# An antibody Fv against a nuclear transport factor 2 family protein from Miniimonas

Target: MIEPSGTASLHEAESAFQVAFRTGDVVALEEILHPDVRYVGPDGITVDRAADLAARRSGVLVLDEVVELDREVQVFGPVGVSRVLLHLAGSVSGQPIDATLIYTRTWQWVEGRWIVVAAHASLGAVGSQVQAA

Starting Fv, numbered sequentially along each chain: VH: QVQLVQSGSEVKKPGASVTVSCKASGYQFENPLIHWVRQAPGQGLEWIGWIYDDDRKRNYGQKFEDRVSMTRETSISTAYMELRSLRSDDTAVYYCLTKEYTPGSRRVYWGQGTLVTVSS VL: DIQMTQSPSTLSASVGDRVTITCRASQTIYDFLAWYQQKPGKAPNILIYKASNLHNGVPARFSGGGSGTEFTLTISGLQPDDFATYYCQQYLEYPYTFGQGTKVEIK

In silico complex, binder last:
Amino acid sequence: MIEPSGTASLHEAESAFQVAFRTGDVVALEEILHPDVRYVGPDGITVDRAADLAARRSGVLVLDEVVELDREVQVFGPVGVSRVLLHLAGSVSGQPIDATLIYTRTWQWVEGRWIVVAAHASLGAVGSQVQAA
Amino acid sequence: QVQLVQSGSEVKKPGASVTVSCKASGYQFENPLIHWVRQAPGQGLEWIGWIYDDDRKRNYGQKFEDRVSMTRETSISTAYMELRSLRSDDTAVYYCLTKEYTPGSRRVYWGQGTLVTVSS
Amino acid sequence: DIQMTQSPSTLSASVGDRVTITCRASQTIYDFLAWYQQKPGKAPNILIYKASNLHNGVPARFSGGGSGTEFTLTISGLQPDDFATYYCQQYLEYPYTFGQGTKVEIK
């Protein structure tokens, strides 16, 4: 099979996204995120790609640590779903964050690669607390 | 002040197992990750893995994956690392550590270390 | 695994000297690098995180620099308390890996 849209390739795509995510690599993020992607955070606020990239470029969102605690992927033909439990430390607009979140990402296989078309985050496992001032 | 207090030194024979404990005091045991690191005599540091919670979330270095088990008892603020099938090159000081991110600072707390000696 | 290489392995210096320790990663780790100080018989203490951020309570004579694959720790005005072994550590990906250490000795 020369079109590896299976579980292994989705694991590779998720891993590449996480490197870009934790390092704030906006060039890589722009290539992986669909132009019309919507991310809904644990506060229920929707963020589009332009806003996400702008927050990273400007230093509004800075991640000091991102630790993957768990991962599950599922592939449904050209559609993939990844669920990851992440521990995040860093800052948003100068305010510290230290939280554990579950991210669900929906992926689409397009022209030989996986791209993220939707994402949602919710509060994670026991002991996950968002530090707010 | 946060302290991580580890169990005392151990002398073991090859093929045995050892369990090192790490008890947190001076704060609630709320940090989700406990890391384990070892240092052979006169050598550098080697990361073993981490444990997140009481249940099943762990990440072990591939070198240790078949021989290490990490557990936690959150109710008594204690983490455990078991290393099985000991060899002489497992002789080392074993450390637990945790990280805490608070407003305006990041803190890293290390246990005092536990010497494990593996000899015939 | 990402290999971390420190140089020099041993450095002889006098109180008041400026010393620089170098750490090289086998692939980019961006700025995901920490520096630790360890004295004999003690656990390591963190000095620097995120390549250049001074950990709370660490004297201002310590500074970190670099990104990507090349990093430095500089001690400006070496003090008696600074004679120790120093380690760099990458924390971009597992397994976390350390440099082999640099022992700073009194001349």

The structures and binding effects described here are computed, and however plausible, none has been measured.

## The heavy-chain loops

Trial 1. Is VH D54G a good idea or a bad idea for binding?

Prediction: A good idea; affinity rises. The starting Fv cannot be placed reliably on the target, and G54, in CDR-H2, makes no lasting contact. Removing a negative charge may suit the acidic target surface, or glycine may relax the loop. This variant becomes the incumbent, the design to beat.

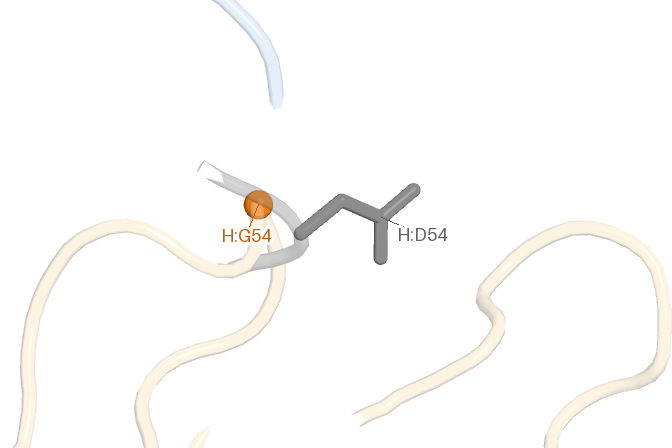
VH D54G, with no target residue near enough to draw; close-ups show old side chains gray, new ones orange and target residues blue. The close-ups each come from a single predicted structure, whose polar contacts are dashed; some don't hold up in repeat predictions, and the text doesn't count them.

Trial 2. Does VH L33M with VH R106H gain or lose affinity against the incumbent?

Prediction: It loses a great deal, and its placement becomes uncertain. VH L33 rested against target V67, while VH R106 formed a salt bridge with target E65. Methionine is more flexible and histidine mostly uncharged, so either could be responsible.

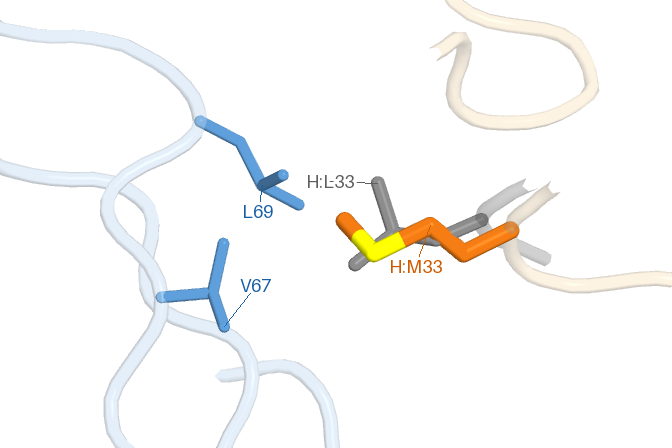
VH L33M with target V67 and L69.

Trial 3. Can VH K99Y with VH Y101G be regarded as beneficial for engaging the target?

Prediction: No, the pair is highly detrimental, leaving no dependable binding mode. In CDR-H3, K99 paired with target E65 and Y101 covered target A89 and D98. Removing a charge and a ring together probably strips this loop of its hold.

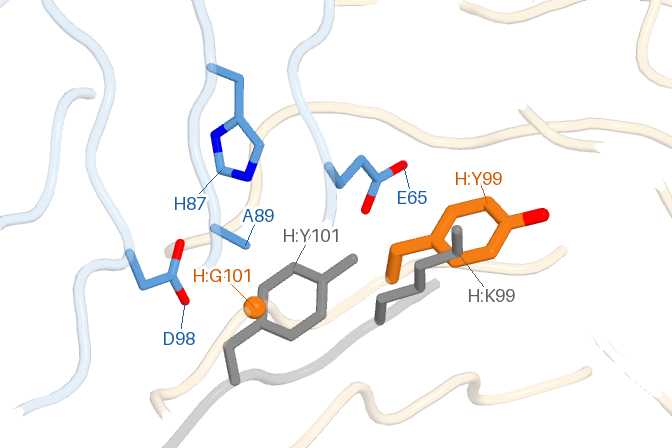
VH K99Y and Y101G, overlaid on the incumbent's pose, with target E65, H87, A89 and D98.

Trial 4. Could VH Y52F, K57R and R106K, with VL F32W, cost the binder some grip?

Prediction: Yes, the grip loosens sharply and the docking is unresolved. VH Y52 and K57 lay against target L69, VH K57 and R106 bridged to target D70 and E65 respectively, and VL F32 met target R22 and T23. Every change is conservative, suggesting that shape matters somewhere among them.

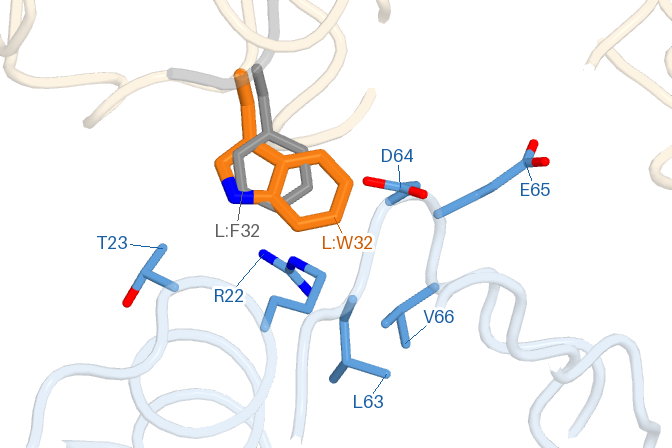
VL F32W with target R22, T23 and L63 through V66.

## CDR-H2, CDR-L3 and their neighbors

Trial 5. Are VH D53P, D55G and K57Y, with VL L92F, a good idea or a bad one?

Prediction: A good idea; affinity rises, and all four enter the incumbent. VH Y57 gives up the salt bridge to target D70 but covers L69, D70 and now L85. VL F92 keeps a backbone hydrogen bond to target R22 and lays its ring against V19 and R22 on the helix. The VH aspartates had no stable contacts; P53 now grazes target V126, which VH Y52 also meets. Broader nonpolar contact and less negative charge could both contribute.

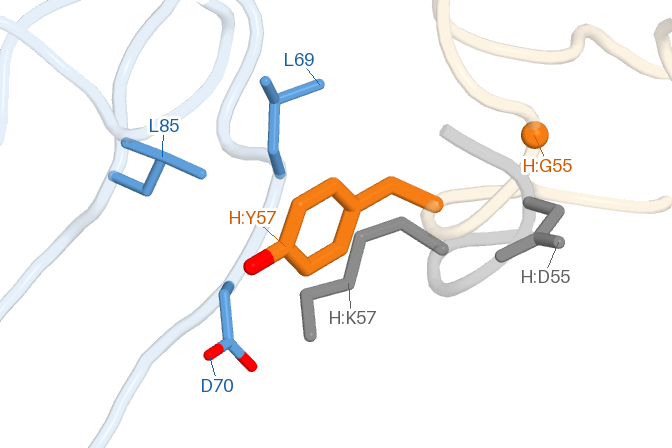
VH K57Y and D55G with target L69, D70 and L85.

Trial 6. Does VH L33N with VL F92H gain or lose affinity?

Prediction: It loses heavily, and no clear pose emerges. Both changes put polar groups where nonpolar ones met target valines, V67 for VH L33 and V19 for VL F92. Burying such groups is costly, though the blame cannot be divided.

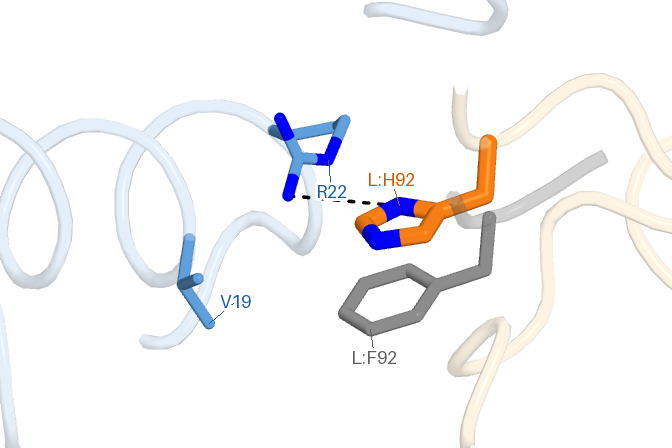
VL F92H with target V19 and R22.

Trial 7. Can VH W50K be regarded as beneficial?

Prediction: No, it is severely detrimental, and the Fv no longer docks convincingly. The CDR-H2 tryptophan covered target V67 and L69. Since this change stands alone, it shows that lysine is a poor fit here, presumably because a thin, charged side chain cannot replace a broad ring on a hydrophobic patch.

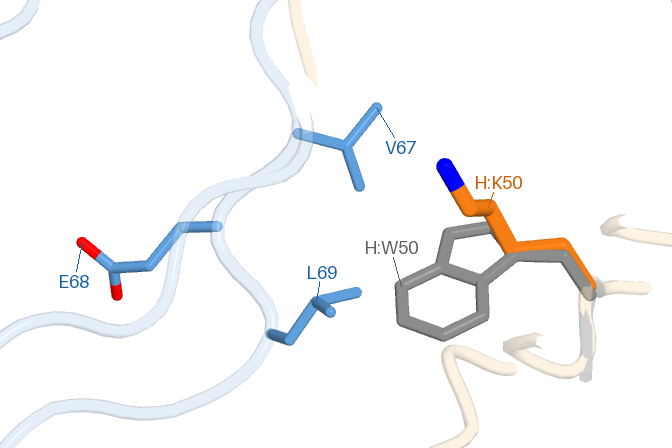
VH W50K, overlaid on the incumbent's pose, with target V67, E68 and L69.

Trial 8. Could VH L33N, Y57N, Y101L and R106K weaken the grip?

Prediction: Yes, greatly, leaving the pose in doubt. VH L33, Y57 and Y101 supplied nonpolar contact at target V67, L69/L85 and A89 respectively, and VH R106 bridged to target D64 in this incumbent. Lysine keeps the charge, but the other changes reduce or polarize much of the contact surface.

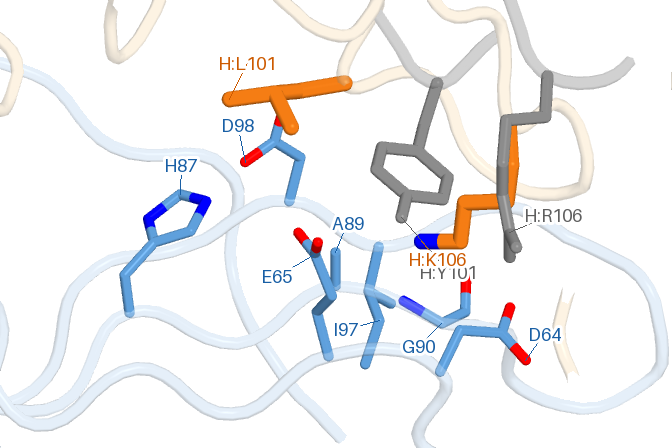
VH Y101L and R106K, overlaid on the incumbent's pose, with target D64, E65, H87, A89, G90, I97 and D98.

## Around target D98, P96 and D64

Trial 9. Is VH E30T with VH P32H good or bad for binding?

Prediction: Very good; affinity rises greatly, and both join the incumbent. Neither original CDR-H1 residue held the target. VH H32 now hydrogen-bonds to target D98, as does the backbone of VH Y101, although VH Y52 leaves target V126. Satisfying D98 is a likely explanation, but T30, without making contact, may help by removing another negative charge.

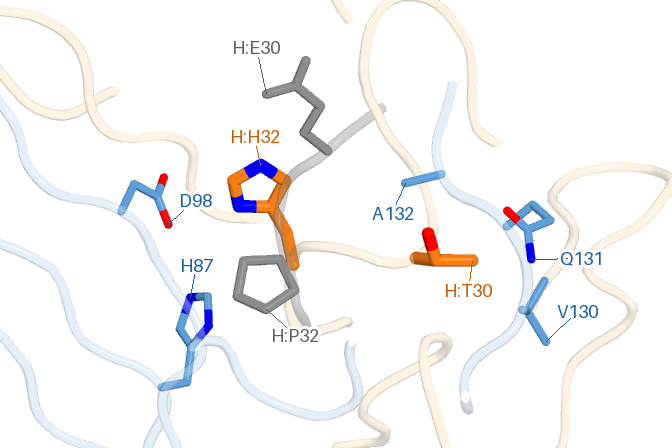
VH P32H and E30T with target H87, D98, V130, Q131 and A132.

Trial 10. Does VH P103R with VL Y94P gain or lose affinity?

Prediction: It gains, and both changes are carried forward. Their own contacts do not explain this: VH R103 only brushes target P96, where proline sat snugly, and VL P94 loses the tyrosine's faint touch on target V67. The benefit may be indirect, as VH Y52, Y101 and R106 settle against target T100, D64 and E65 respectively.

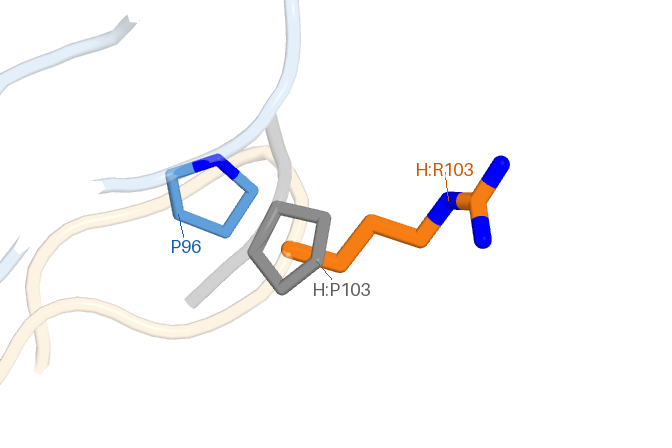
VH P103R with target P96.

Trial 11. Can VH R106T with VL N53K be regarded as beneficial?

Prediction: No, the pair is inconsequential, and the incumbent stays. VH T106 abandons the salt bridge to target E65, and VL Y91 also loses touch with E65. Meanwhile VL K53 turns a glancing contact with target D64 into a salt bridge. One ion pair may compensate for the other, so the arginine is not indispensable.

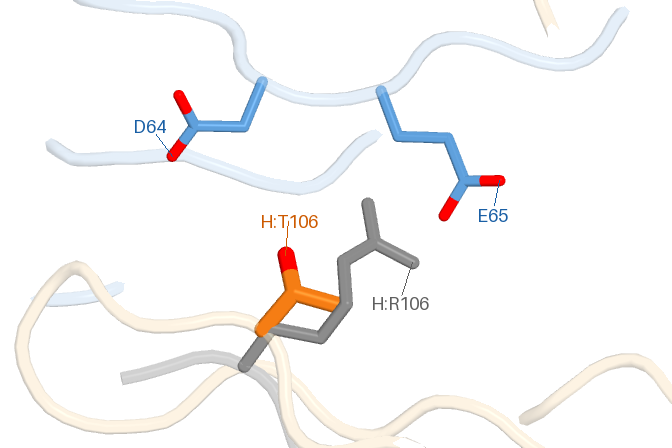
VH R106T with target D64 and E65.

Trial 12. Could VH N31T, Y57R and R103I, with VL K50L, cost some grip?

Prediction: Yes, a great deal, and the pose shifts. VH R57 hydrogen-bonds to the backbone of target L69 but releases D70 and L85. VL L50 cannot make lysine's hydrogen bond to the backbone of target L63, and VH Y52 leaves target T100. VH T31 remains peripheral, and the closer fit of VH I103 against target P96 evidently cannot offset the losses.

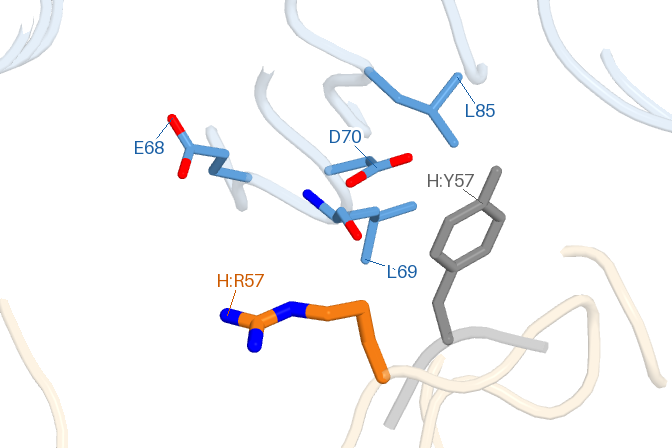
VH Y57R with target E68, L69, D70 and L85.

## Around target V67 and L69

Trial 13. Are VH T30H, N31Q and W50Y, with VL F92N, a good idea or a bad one?

Prediction: Neither, really; binding holds steady and the incumbent remains. VH Y50 still covers target V67 and L69, suggesting that another aromatic ring serves. VH H30 and Q31 only skim the target. VL N92 gives up contact with target V19 but hydrogen-bonds to R22, so this position can accept a polar residue, at least in this combination.

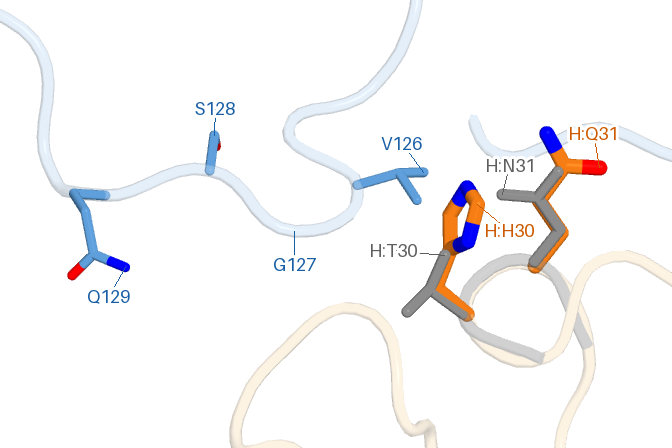
VH N31Q and T30H with target V126, G127, S128 and Q129.

Trial 14. Does VH H32K with VH Y57P gain or lose affinity?

Prediction: Neither; affinity is roughly conserved, and the incumbent stands. VH K32 turns the hydrogen bond with target D98 into a salt bridge, and VL Y49 reaches target D64. These gains may balance the losses, as VH P57 retains only target L69 and VH Y52 releases target T100.

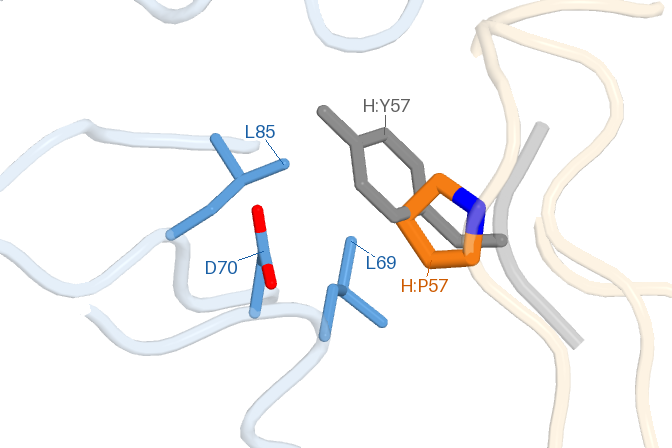
VH Y57P with target L69, D70 and L85.

Trial 15. Can VH Y52K with VH Y57N be regarded as beneficial?

Prediction: No, it is detrimental. VH K52 still lies against target L69 and T100 but lacks the hydrogen bond to T100. VH N57 keeps target L69 and bonds to its backbone, yet loses D70 and L85. Giving up both rings probably leaves this patch poorly covered.

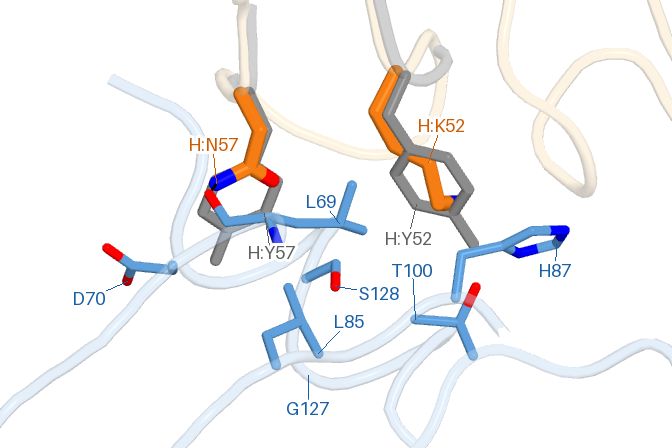
VH Y52K and Y57N with target L69, D70, L85, H87, T100, G127 and S128.

Trial 16. Could VH L33F loosen the grip?

Prediction: No, the grip stays about as before, and the incumbent keeps leucine. Phenylalanine extends from target V67 to L69 and H87, and VH N31 gains a hydrogen bond to the backbone of target D98, but VH Y52 no longer rests on target T100. The site appears to have room for a larger hydrophobe without rewarding it.

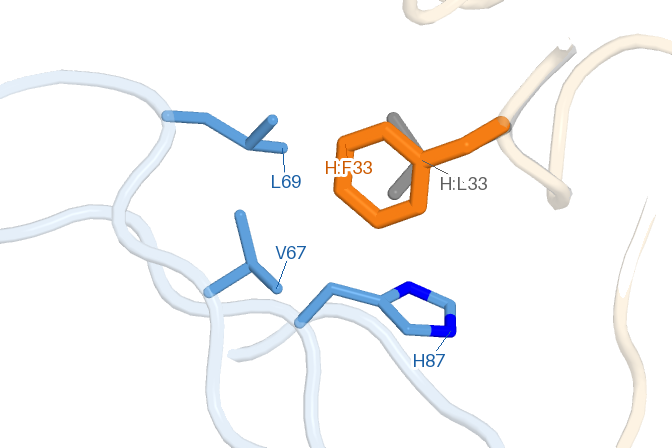
VH L33F with target V67, L69 and H87.

Trial 17. Is VH W50L with VH R103G good or bad for binding?

Prediction: Bad; binding drops. VH L50 falls short of target V67 and L69, VH Y52 loses target T100, and VH Y57 loses target D70. New contacts with target D64 do not make up for this. Since VH G103 grazes target P96 much as arginine did, the missing ring is the likelier cause.

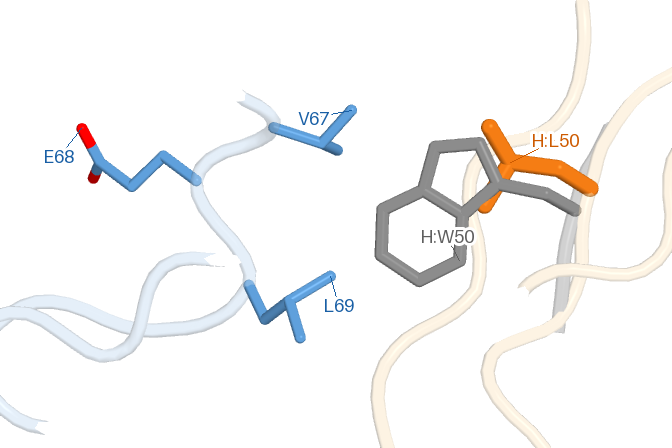
VH W50L with target V67, E68 and L69.

## What the target wants

The best design is the incumbent from trial 10, carrying VH E30T, P32H, D53P, D54G, D55G, K57Y and P103R with VL L92F and Y94P. It has a confidently modelled interface and is predicted to bind far better than the starting Fv.

Final Fv: VH: QVQLVQSGSEVKKPGASVTVSCKASGYQFTNHLIHWVRQAPGQGLEWIGWIYPGGRYRNYGQKFEDRVSMTRETSISTAYMELRSLRSDDTAVYYCLTKEYTRGSRRVYWGQGTLVTVSS VL: DIQMTQSPSTLSASVGDRVTITCRASQTIYDFLAWYQQKPGKAPNILIYKASNLHNGVPARFSGGGSGTEFTLTISGLQPDDFATYYCQQYFEPPYTFGQGTKVEIK

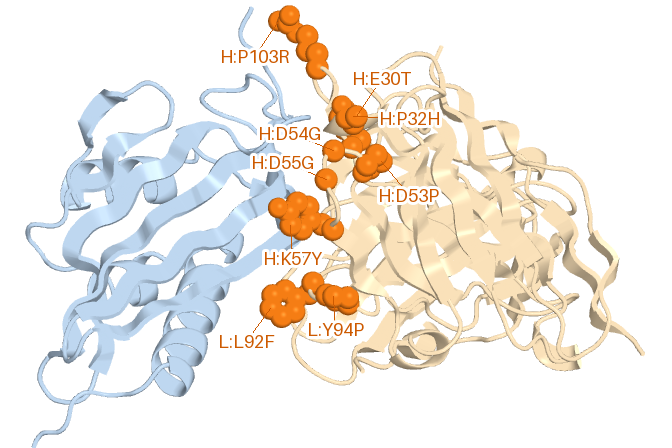
The final complex, with the target pale blue, the binder pale orange and side chains that differ from the start as orange spheres.

The predictions favor nonpolar cover for target V67, L69 and L85: leucine or phenylalanine at VH 33, an aromatic ring at VH 50, and tyrosines at VH 52 and 57, with VH Y52 also hydrogen-bonding to target T100. VH Y101 spans target D64, A89 and G90.

The target's acids call for donors and positive charges. Histidine or lysine at VH 32 serves target D98, VH K99 and R106 pair with target E65 alongside the ring of VL Y91, and VL K50 sits against target D64 while bonding to the L63 backbone. On the helix, VL Y30, F32 and F92 cover target V19, R22 and T23, though asparagine is tolerated at VL 92.

The clearest thing to avoid is lysine at VH 50. With less certainty, because the changes came in groups, the predictions also disfavor leucine there, asparagine at VH 33 or 57, stripping VH K99 and Y101, and acidic residues at VH 30 and 53 to 55.